# Designing a minibinder for an AbiEi antitoxin

The target is an AbiEi antitoxin, a transcriptional regulator of a type IV toxin–antitoxin system from the FCB group.

Target sequence: MKNLSQLGAIPVDYAVLESFLSDYSAPRHKIASLEKQGQILRLKRGLYVLSPEVSGELLQRELIANHIYGPSYVSMESALRYYGLIPESVYVVKSMTTKRSRSFENAIGRFDYTLCEPNYYSTGINLESNDKCSFLMASPEKALCDLIAYTPKLRPRFVKSLRLFLEEDLRLDMDGFYKMDVEILRECAENGRKKNEINNLLKLL

Starting binder sequence: MDKEEKKELEDFIEYLEYKMKEALKKVKKEDRKELEEAFEKIIKDLIKSGDVEESIKQSFKVVHHFVQ

The predicted pose of the binder on its target:
């Protein structure tokens, strides 16, 4: 009998899970039982991950976000928090996508996906890695641009109001901000929304 | 107040309303009224004083208190 923990902490679709459990006489019933017991967690219809209790591994919310709805990359406050650029823990995992905007809620938490233009999407996407997995995430620069460009009602029209937002609302690590790559910011301004507001970031550098 | 400053004030009020709506999704049902009243006070004070910096600081404190 295969050891379920061999699947690790990587999301798997139903067919993969069913195949892994093919030694059971009723694999579909076994899947339902494992979910009811909390040994596997349903991320969305047809997509599962092992509970950390079973896998012995911490869940990587960013990897999960990449698997729930793609094409996508983790961005905005979620990416800024990942880099340690903001102090607040982030409840919602926020991602950009070229498909329609959607939200998912599951046992892991809430996952939001925001539509952006394809020409803007591709700028500043990193492949982040750790010992266990790799996942797509905005660079620090792109995360900040995504946040400003796609946060509803946020319109820091002037350099002063942008500085106030960064320092007092977002609580951005300003030393980290001053190290940001000017060329990534320029590309975001050229290809994305809220060009004037993004150009105000450049004026602060 | 000139035209550009008035527009900035209007934008910040709209942003504060957005922040309130997002925070309401995250708080306990019993805290929703208190959160709304706190944001309404911040917005009222902003309209009266024009002090955008103070309103941003107060909105951060309110969200931090109720959500975290």
């Amino acid at each position: 009998m295969k050891n379920l923990s061999q699947l690790g902490a990587i999301p798997v679709d139903y067919a993969v899970l069913e195949s892994f459990l093919s030694d059971y006489s009723a694999p579909r019933h076994k899947i339902a039982s494992l979910e009811k017991q909390g040994q596997i967690l349903r991320l969305k219809r047809g997509l599962y991950v092992l509970s950390p209790e079973v896998s012995g591994e911490l869940l990587q919310r960013e990897l999960i976000a990449n698997h729930i709805y793609g094409p996508s990359y983790v961005s905005m406050e979620s990416a800024l928090r990942y880099y340690g650029l903001i102090p607040e823990s982030v409840y919602v995992v926020k991602s950009m996508t070229t498909k329609r905007s959607r939200s998912f809620e599951n046992a892991i938490g809430r996952f939001d996906y925001t539509l952006c233009e394809p020409n803007y999407y591709s700028t500043g996407i990193n492949l982040e890695s750790n010992d266990k997995c790799s996942f797509l995430m905005a660079s620090p620069e792109k995360a900040l641009c995504d946040l400003i460009a796609y946060t509803p009602k946020l319109r820091p029209r002037f350099v002063k109001s942008l500085r106030l937002f960064l320092e007092e609302d977002l609580r951005l690590d300003m030393d980290g901000f001053y190290k940001m790559d000017v060329e990534i910011l320029r590309e975001c301004a050229e290809n994305g929304r809220k060009k004037n507001e993004i150009n105000n970031l450049l004026k602060l550098l | 107040m000139d035209k550009e400053e008035k527009k900035e004030l209007e934008d910040f009020i709209e942003y504060l309303e957005y922040k309130m709506k997002e925070a309401l999704k995250k708080v306990k049902k019993e805290d929703r009224k208190e959160l709304e009243e706190a944001f309404e006070k911040i917005i009222k004070d902003l309209i009266k004083s024009g002090d955008v910096e103070e309103s941003i600081k107060q909105s951060f404190k309110v969200v931090h208190h109720f959500v975290q």

All structures and binding changes here come from a computer model's assessment of predicted interfaces, not from measurement.

## Helix 1 and the target's K153 and D169

In the starting binder, our first baseline, E8 touches the target's F158 and S161, and F12 also meets S161. Binder Y15 lies against target K153, L154 and F165 and hydrogen-bonds to D169, while binder Y18 covers target T151–K153. Would E8→D + F12→L + Y15→K + Y18→R be predicted to bind better or worse?

Far worse, and the model cannot place the variant reliably. Trading two tyrosines for positive side chains beside the target's K153 probably costs packing and adds repulsion, though no mutation is isolated.

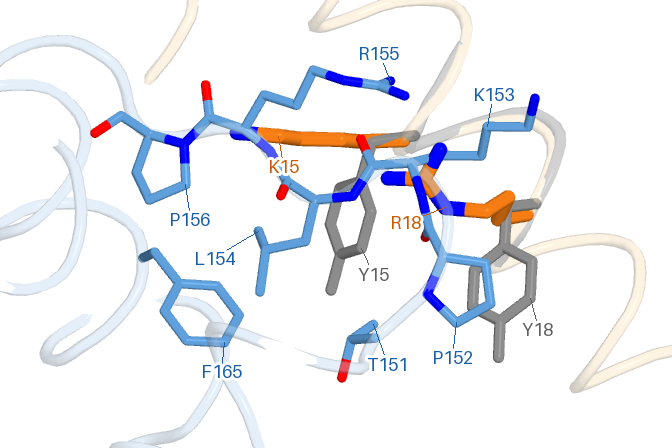
Y15→K and Y18→R are overlaid on the baseline pose near target T151–P156 and F165, with old side chains gray, new ones orange and target residues blue. Only one of the repeated predictions is pictured each time, with dashes for its possible hydrogen bonds; the text counts only contacts that most of the models share.

Binder K19 forms a salt bridge with the target's D169. True or false: K19→E would favor predicted binding?

False; it strongly disfavors it, leaving no dependable pose. The likely reason is that an attractive pair becomes two repelling acids.

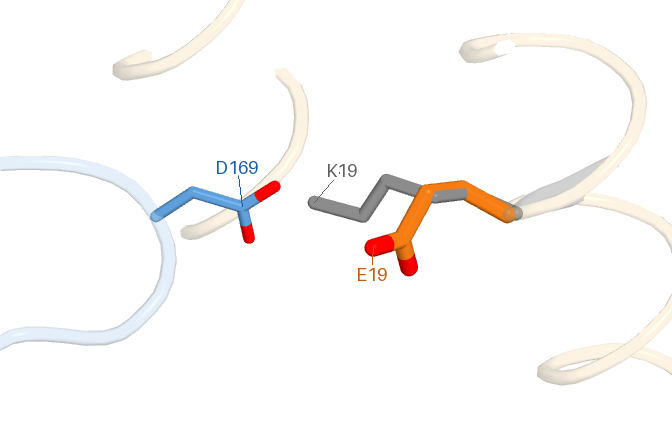
K19→E is overlaid on the baseline pose beside target D169.

## Helix 3 and the target's L164–R171 stretch

Binder I56 rests against the target's E168 and D169. Does I56→Y show enhanced predicted affinity?

Yes, enhanced, and it becomes the baseline. Tyrosine keeps both neighbors and reaches the target's L164 and F165. Binder V52 also gains target L164, while binder F12 leaves target S161. The larger ring seems to cover a hydrophobic patch that isoleucine misses.

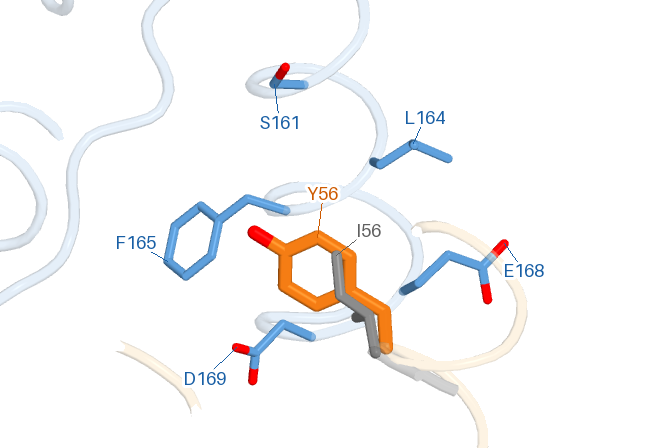
I56→Y is shown with target S161, L164, F165, E168 and D169.

Binder E14 touches target K153 and pairs with R155, binder Y15 hydrogen-bonds to target D169, and binder F60 lies against target E88 and R171. Should E14→Y + Y15→L + F60→L be considered a downgrade?

Yes, a large predicted downgrade, without a trustworthy pose. Giving up a salt bridge and a hydrogen bond together may explain it.

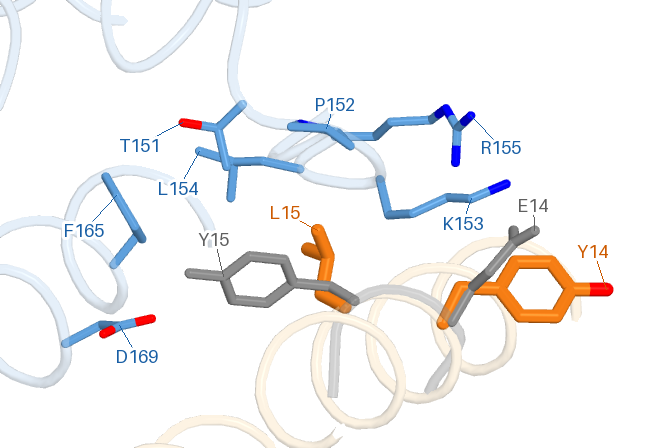
Y15→L and E14→Y are overlaid on the baseline pose near target T151–R155, F165 and D169.

This step changes only binder F60, the ring beside target E88 and R171. Is predicted binding increased, decreased or unchanged by F60→E?

Sharply decreased, with no reliable placement. Glutamate could pair with the target's R171, but repulsion from its E88, E168 and D169, along with the lost ring, probably outweighs that.

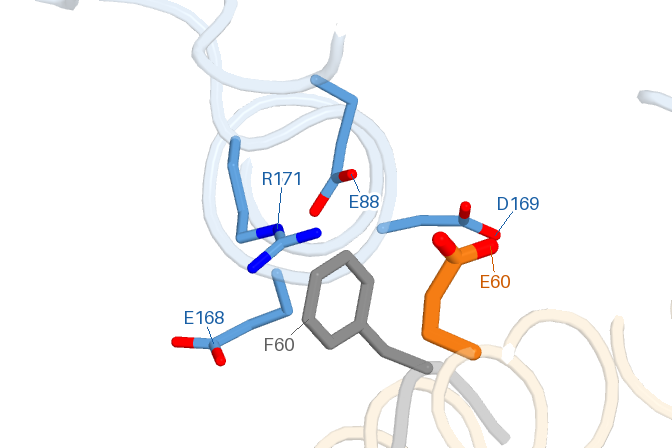
F60→E is shown with target E88, E168, D169 and R171.

Binder D11, E14 and K19 form salt bridges with target R157, R155 and D169 respectively, and binder Y56 covers the target's L164/F165 patch. Should we expect D11→S + E14→W + K19→H + Y56→L to leave binding intact, or change it?

Change it, much for the worse, and the pose becomes uncertain. Three charge pairs and an aromatic ring go at once, so the blame cannot be apportioned.

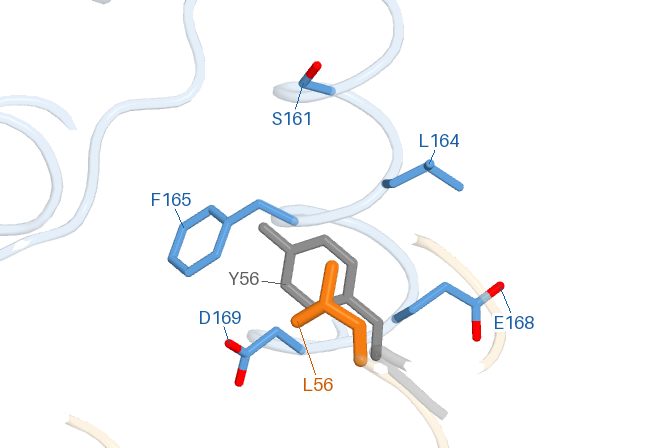
Y56→L is overlaid on the baseline pose near target S161, L164, F165, E168 and D169.

## Along helix 1, toward the target's R157 and F158

Binder E4 touches target F158, and binder K7 sits against the similarly charged target R157. Binder E14 still pairs with target R155, and binder F60 meets target E88 and R171. Would E4→Q + K7→N + E14→S + F60→L be predicted to bind better or worse?

Worse. Q4 keeps the target's F158, but N7 has no lasting contact, S14 only grazes K153, and L60 retains R171 alone. Binder K57 also loses target E168. The missing salt bridge and thinner packing plausibly contribute.

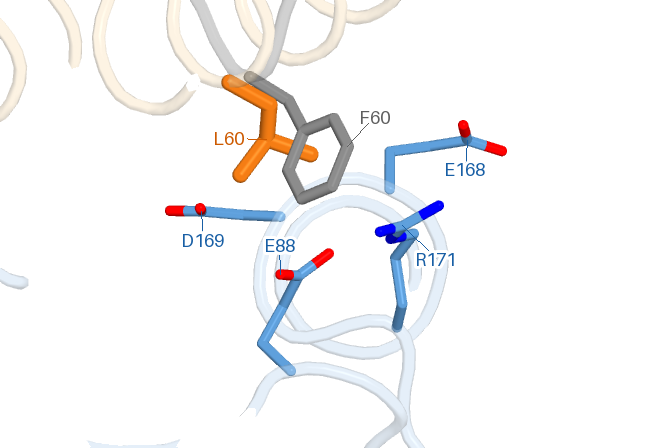
F60→L is shown with target E88, E168, D169 and R171.

Binder Y15 lies on target K153 and L154 and hydrogen-bonds to D169. True or false: Y15→W would favor predicted binding?

False; it disfavors it heavily. Tryptophan keeps those interactions and adds the target's T151 and F165, although binder V52 loses target L164. These contacts do not explain so large a drop, and they show that touching more residues need not help.

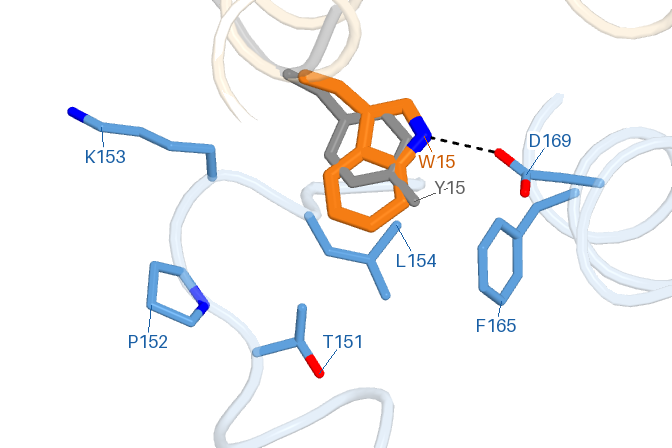
Y15→W is shown with target T151–L154, F165 and D169.

Binder E4 and K7 lie against target F158 and R157 respectively, and binder K19 pairs with target D169. Does E4→M + K7→Y + K19→H show enhanced predicted affinity?

No, greatly diminished, and no convincing pose emerges. Histidine is mostly neutral, so a lost bridge to the target's D169 is a suspect, consistent with K19→E.

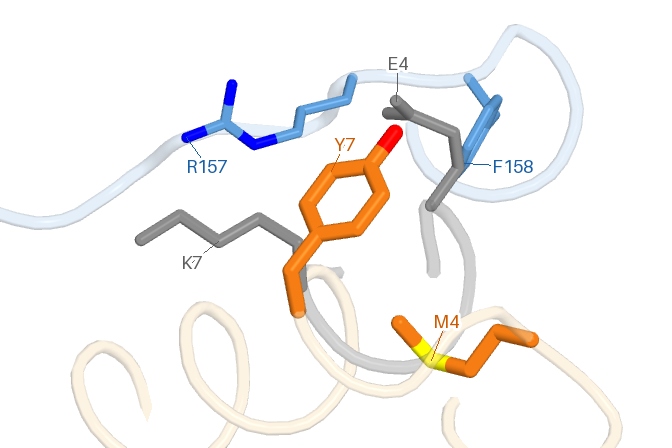
K7→Y and E4→M are overlaid on the baseline pose beside target R157 and F158.

Binder D11 pairs with target R157, binder Y15 hydrogen-bonds to target D169, and binder Y18 rests on target P152 and K153. Is D11→W + Y15→I + Y18→S a downgrade?

Yes, a severe one in the model, which finds no settled pose. Removing an acid and both rings probably strips helix 1 of much of its fit.

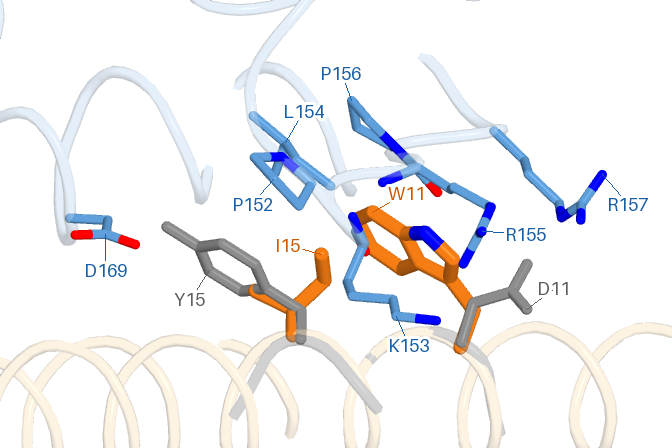
Y15→I and D11→W are overlaid on the baseline pose near target P152–R157 and D169.

Binder E8 hydrogen-bonds to target S161 and the R157 backbone, while binder D11 pairs with that arginine's side chain. Binder E53 touches target L164 near the acidic E168, and binder F60 meets target E88 and R171. How would you classify the predicted effect of E8→H + D11→Q + E53→V + F60→Y on binding?

Greatly decreased, with the pose left in doubt. Losing two acids around the target's R157 is a plausible cause, though the helix 3 mutations may matter too.

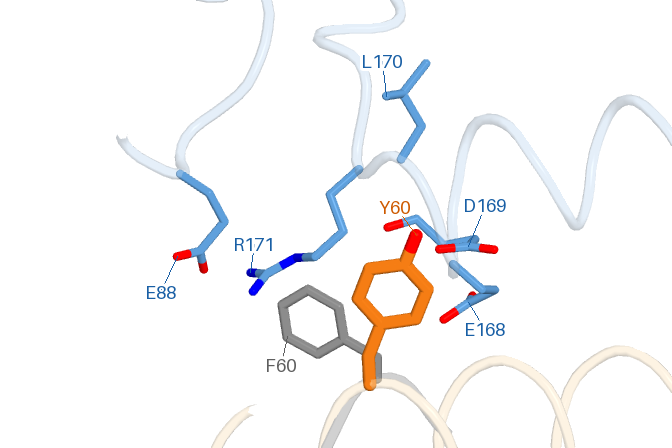
F60→Y is overlaid on the baseline pose near target E88 and E168–R171.

## The target's E88–V92 loop and the interface rim

Binder K26 and K44 make no consistent target contact, while binder F60 lies against target E88 and R171. Should we expect K26→L + K44→E + F60→R to leave binding intact, or change it?

Change it, much for the better, and this becomes the baseline. L26 reaches the target's Y91 and V92, while E44 stays uninvolved. R60 hydrogen-bonds to the target's E168 backbone and touches D169 and the like-charged R171. Binder Y15 and Y18 also gain target F165 and T151 respectively, though binder K7 and K57 lose contacts. A new hydrophobic foothold and a positive charge among acids may both help, but neither is tested alone.

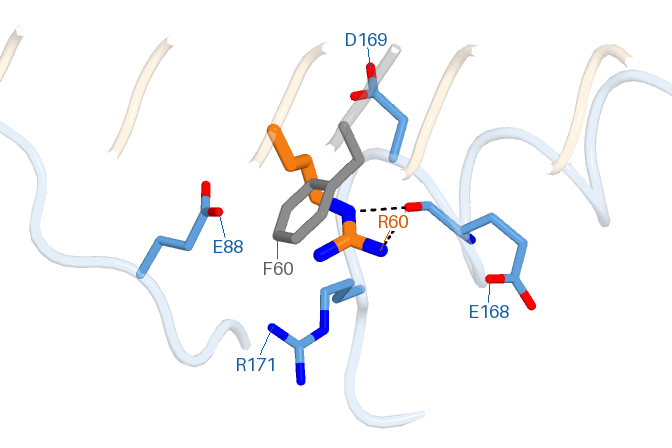
F60→R is shown with target E88, E168, D169 and R171.

Binder E14 touches target K153, binder Y18 covers target T151–K153, and binder L26 sits on target Y91 and V92. Would E14→I + Y18→F + L26→E be predicted to bind better or worse?

Worse. I14 and F18 keep the same neighbors, but E26 exchanges its hydrophobic contacts for a salt bridge with the target's R110, and binder R60 loses target D169. An exposed bridge may be poor compensation for that packing, although the other mutations could contribute.

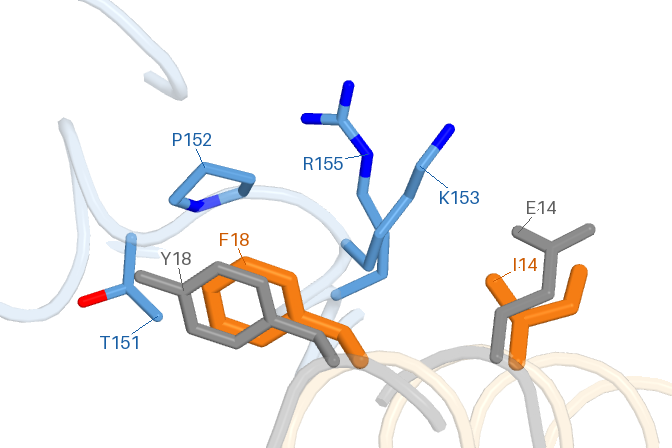
Y18→F and E14→I are shown with target T151, P152, K153 and R155.

Binder E10 and K48 have no persistent target partners. Binder E53 touches target L164 and the like-charged E168, and binder V67 touches target Y91. True or false: E10→K + K48→R + E53→A + V67→L would favor predicted binding?

True, and all four carry into the baseline. A53 still touches the target's E168, L67 keeps Y91, and binder F12 regains target S161. K10 and R48 remain uninvolved. Relief of acid–acid repulsion at position 53 is a reasonable, unconfirmed explanation.

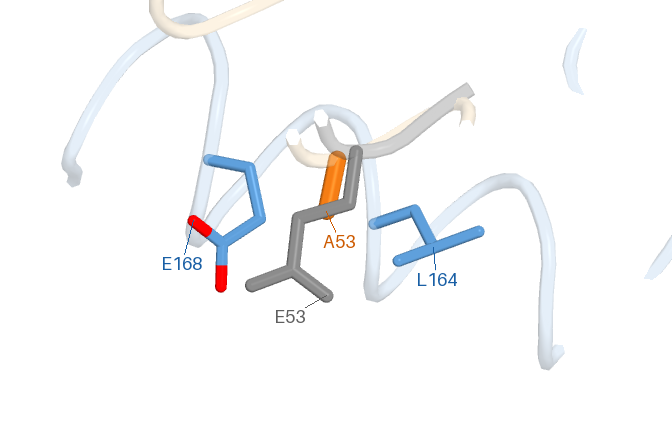
E53→A is shown with target L164 and E168.

Binder R60 now forms a salt bridge with target E88, alongside its contacts with E168, D169 and R171. Does R60→D show enhanced predicted affinity?

No, strongly diminished. Aspartate pairs with the target's R171 but sits close to its E88 and D169. Together with F60→E, this suggests that the site behaves as acidic despite its arginine.

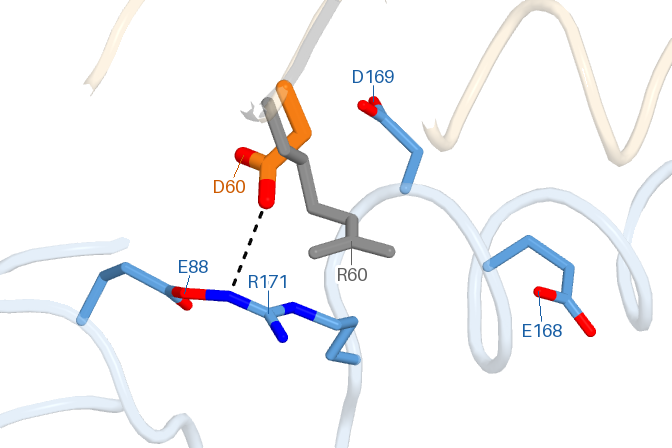
R60→D is shown with target E88, E168, D169 and R171.

Binder Y56 covers the target's L164/F165 patch, binder R60 pairs with target E88, binder L67 touches target Y91, and binder Q68 has no regular partner. Is Y56→D + R60→M + L67→F + Q68→L a downgrade?

Yes, a large predicted downgrade, with no credible pose. Replacing a ring with an acid beside the target's E168 and D169, while removing a nearby positive charge, probably accounts for much of it.

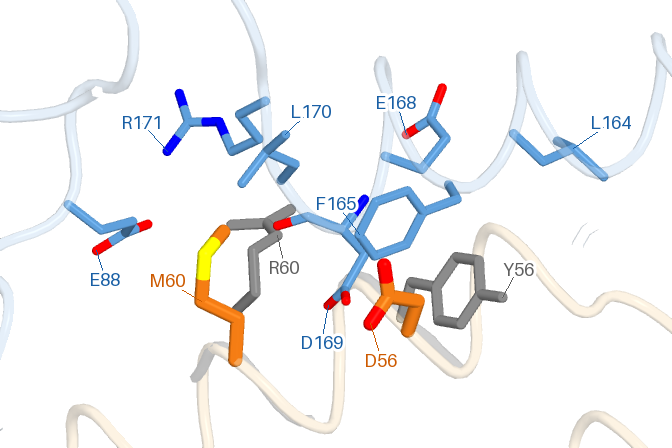
R60→M and Y56→D are overlaid on the baseline pose near target E88, L164, F165 and E168–R171.

Binder K7 sits near the positive target R157, while binder E54 and Q68 lack steady contacts. Is predicted binding increased, decreased or unchanged by K7→L + E54→K + Q68→N?

Essentially unchanged, so the baseline stays. L7 just brushes the target's R157, K54 finds no partner, and N68 hydrogen-bonds to target Y91. These peripheral changes may be minor, or may cancel.

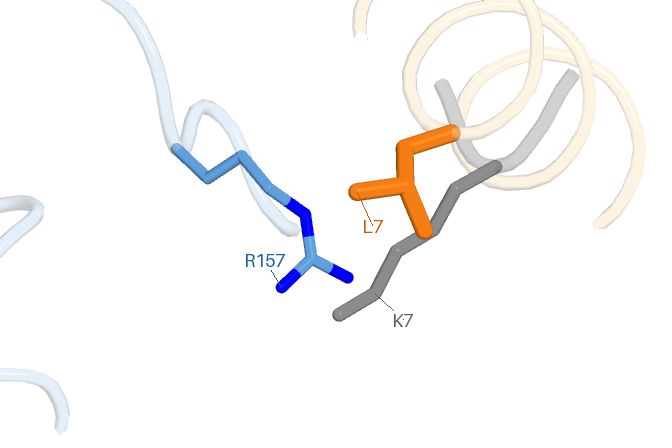
K7→L is shown beside target R157.

## The whole interface

The best design carries E10→K + K26→L + K44→E + K48→R + E53→A + I56→Y + F60→R + V67→L. It has a confidently modelled interface and is predicted to bind far better than the start.

Final binder sequence: MDKEEKKELKDFIEYLEYKMKEALKLVKKEDRKELEEAFEKIIEDLIRSGDVAESYKQSRKVVHHFLQ

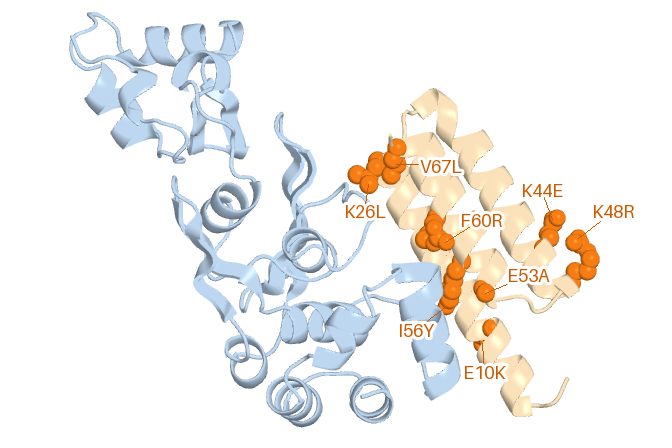
The final complex shows the target in pale blue and the binder in pale orange, with side chains that differ from the start as orange spheres.

On helix 1, the predictions favor lysine at binder position 19 for the target's D169, and tyrosine at 15 between its K153, L154, F165 and D169. They also support keeping a ring at 18 against target T151–K153 and acids at 8, 11 and 14 along target R155–S161, although those positions change only in combinations.

On helix 3, they favor tyrosine at binder position 56 over the target's L164 and F165. With less direct evidence, they favor arginine at 60 among target E88, E168 and D169, a small neutral residue at 53 beside target E168, and leucines at 26 (helix 1) and 67 against target V92 and Y91.

The clearest things to avoid, according to the model, are an acid at binder position 19 or 60 and tryptophan at 15.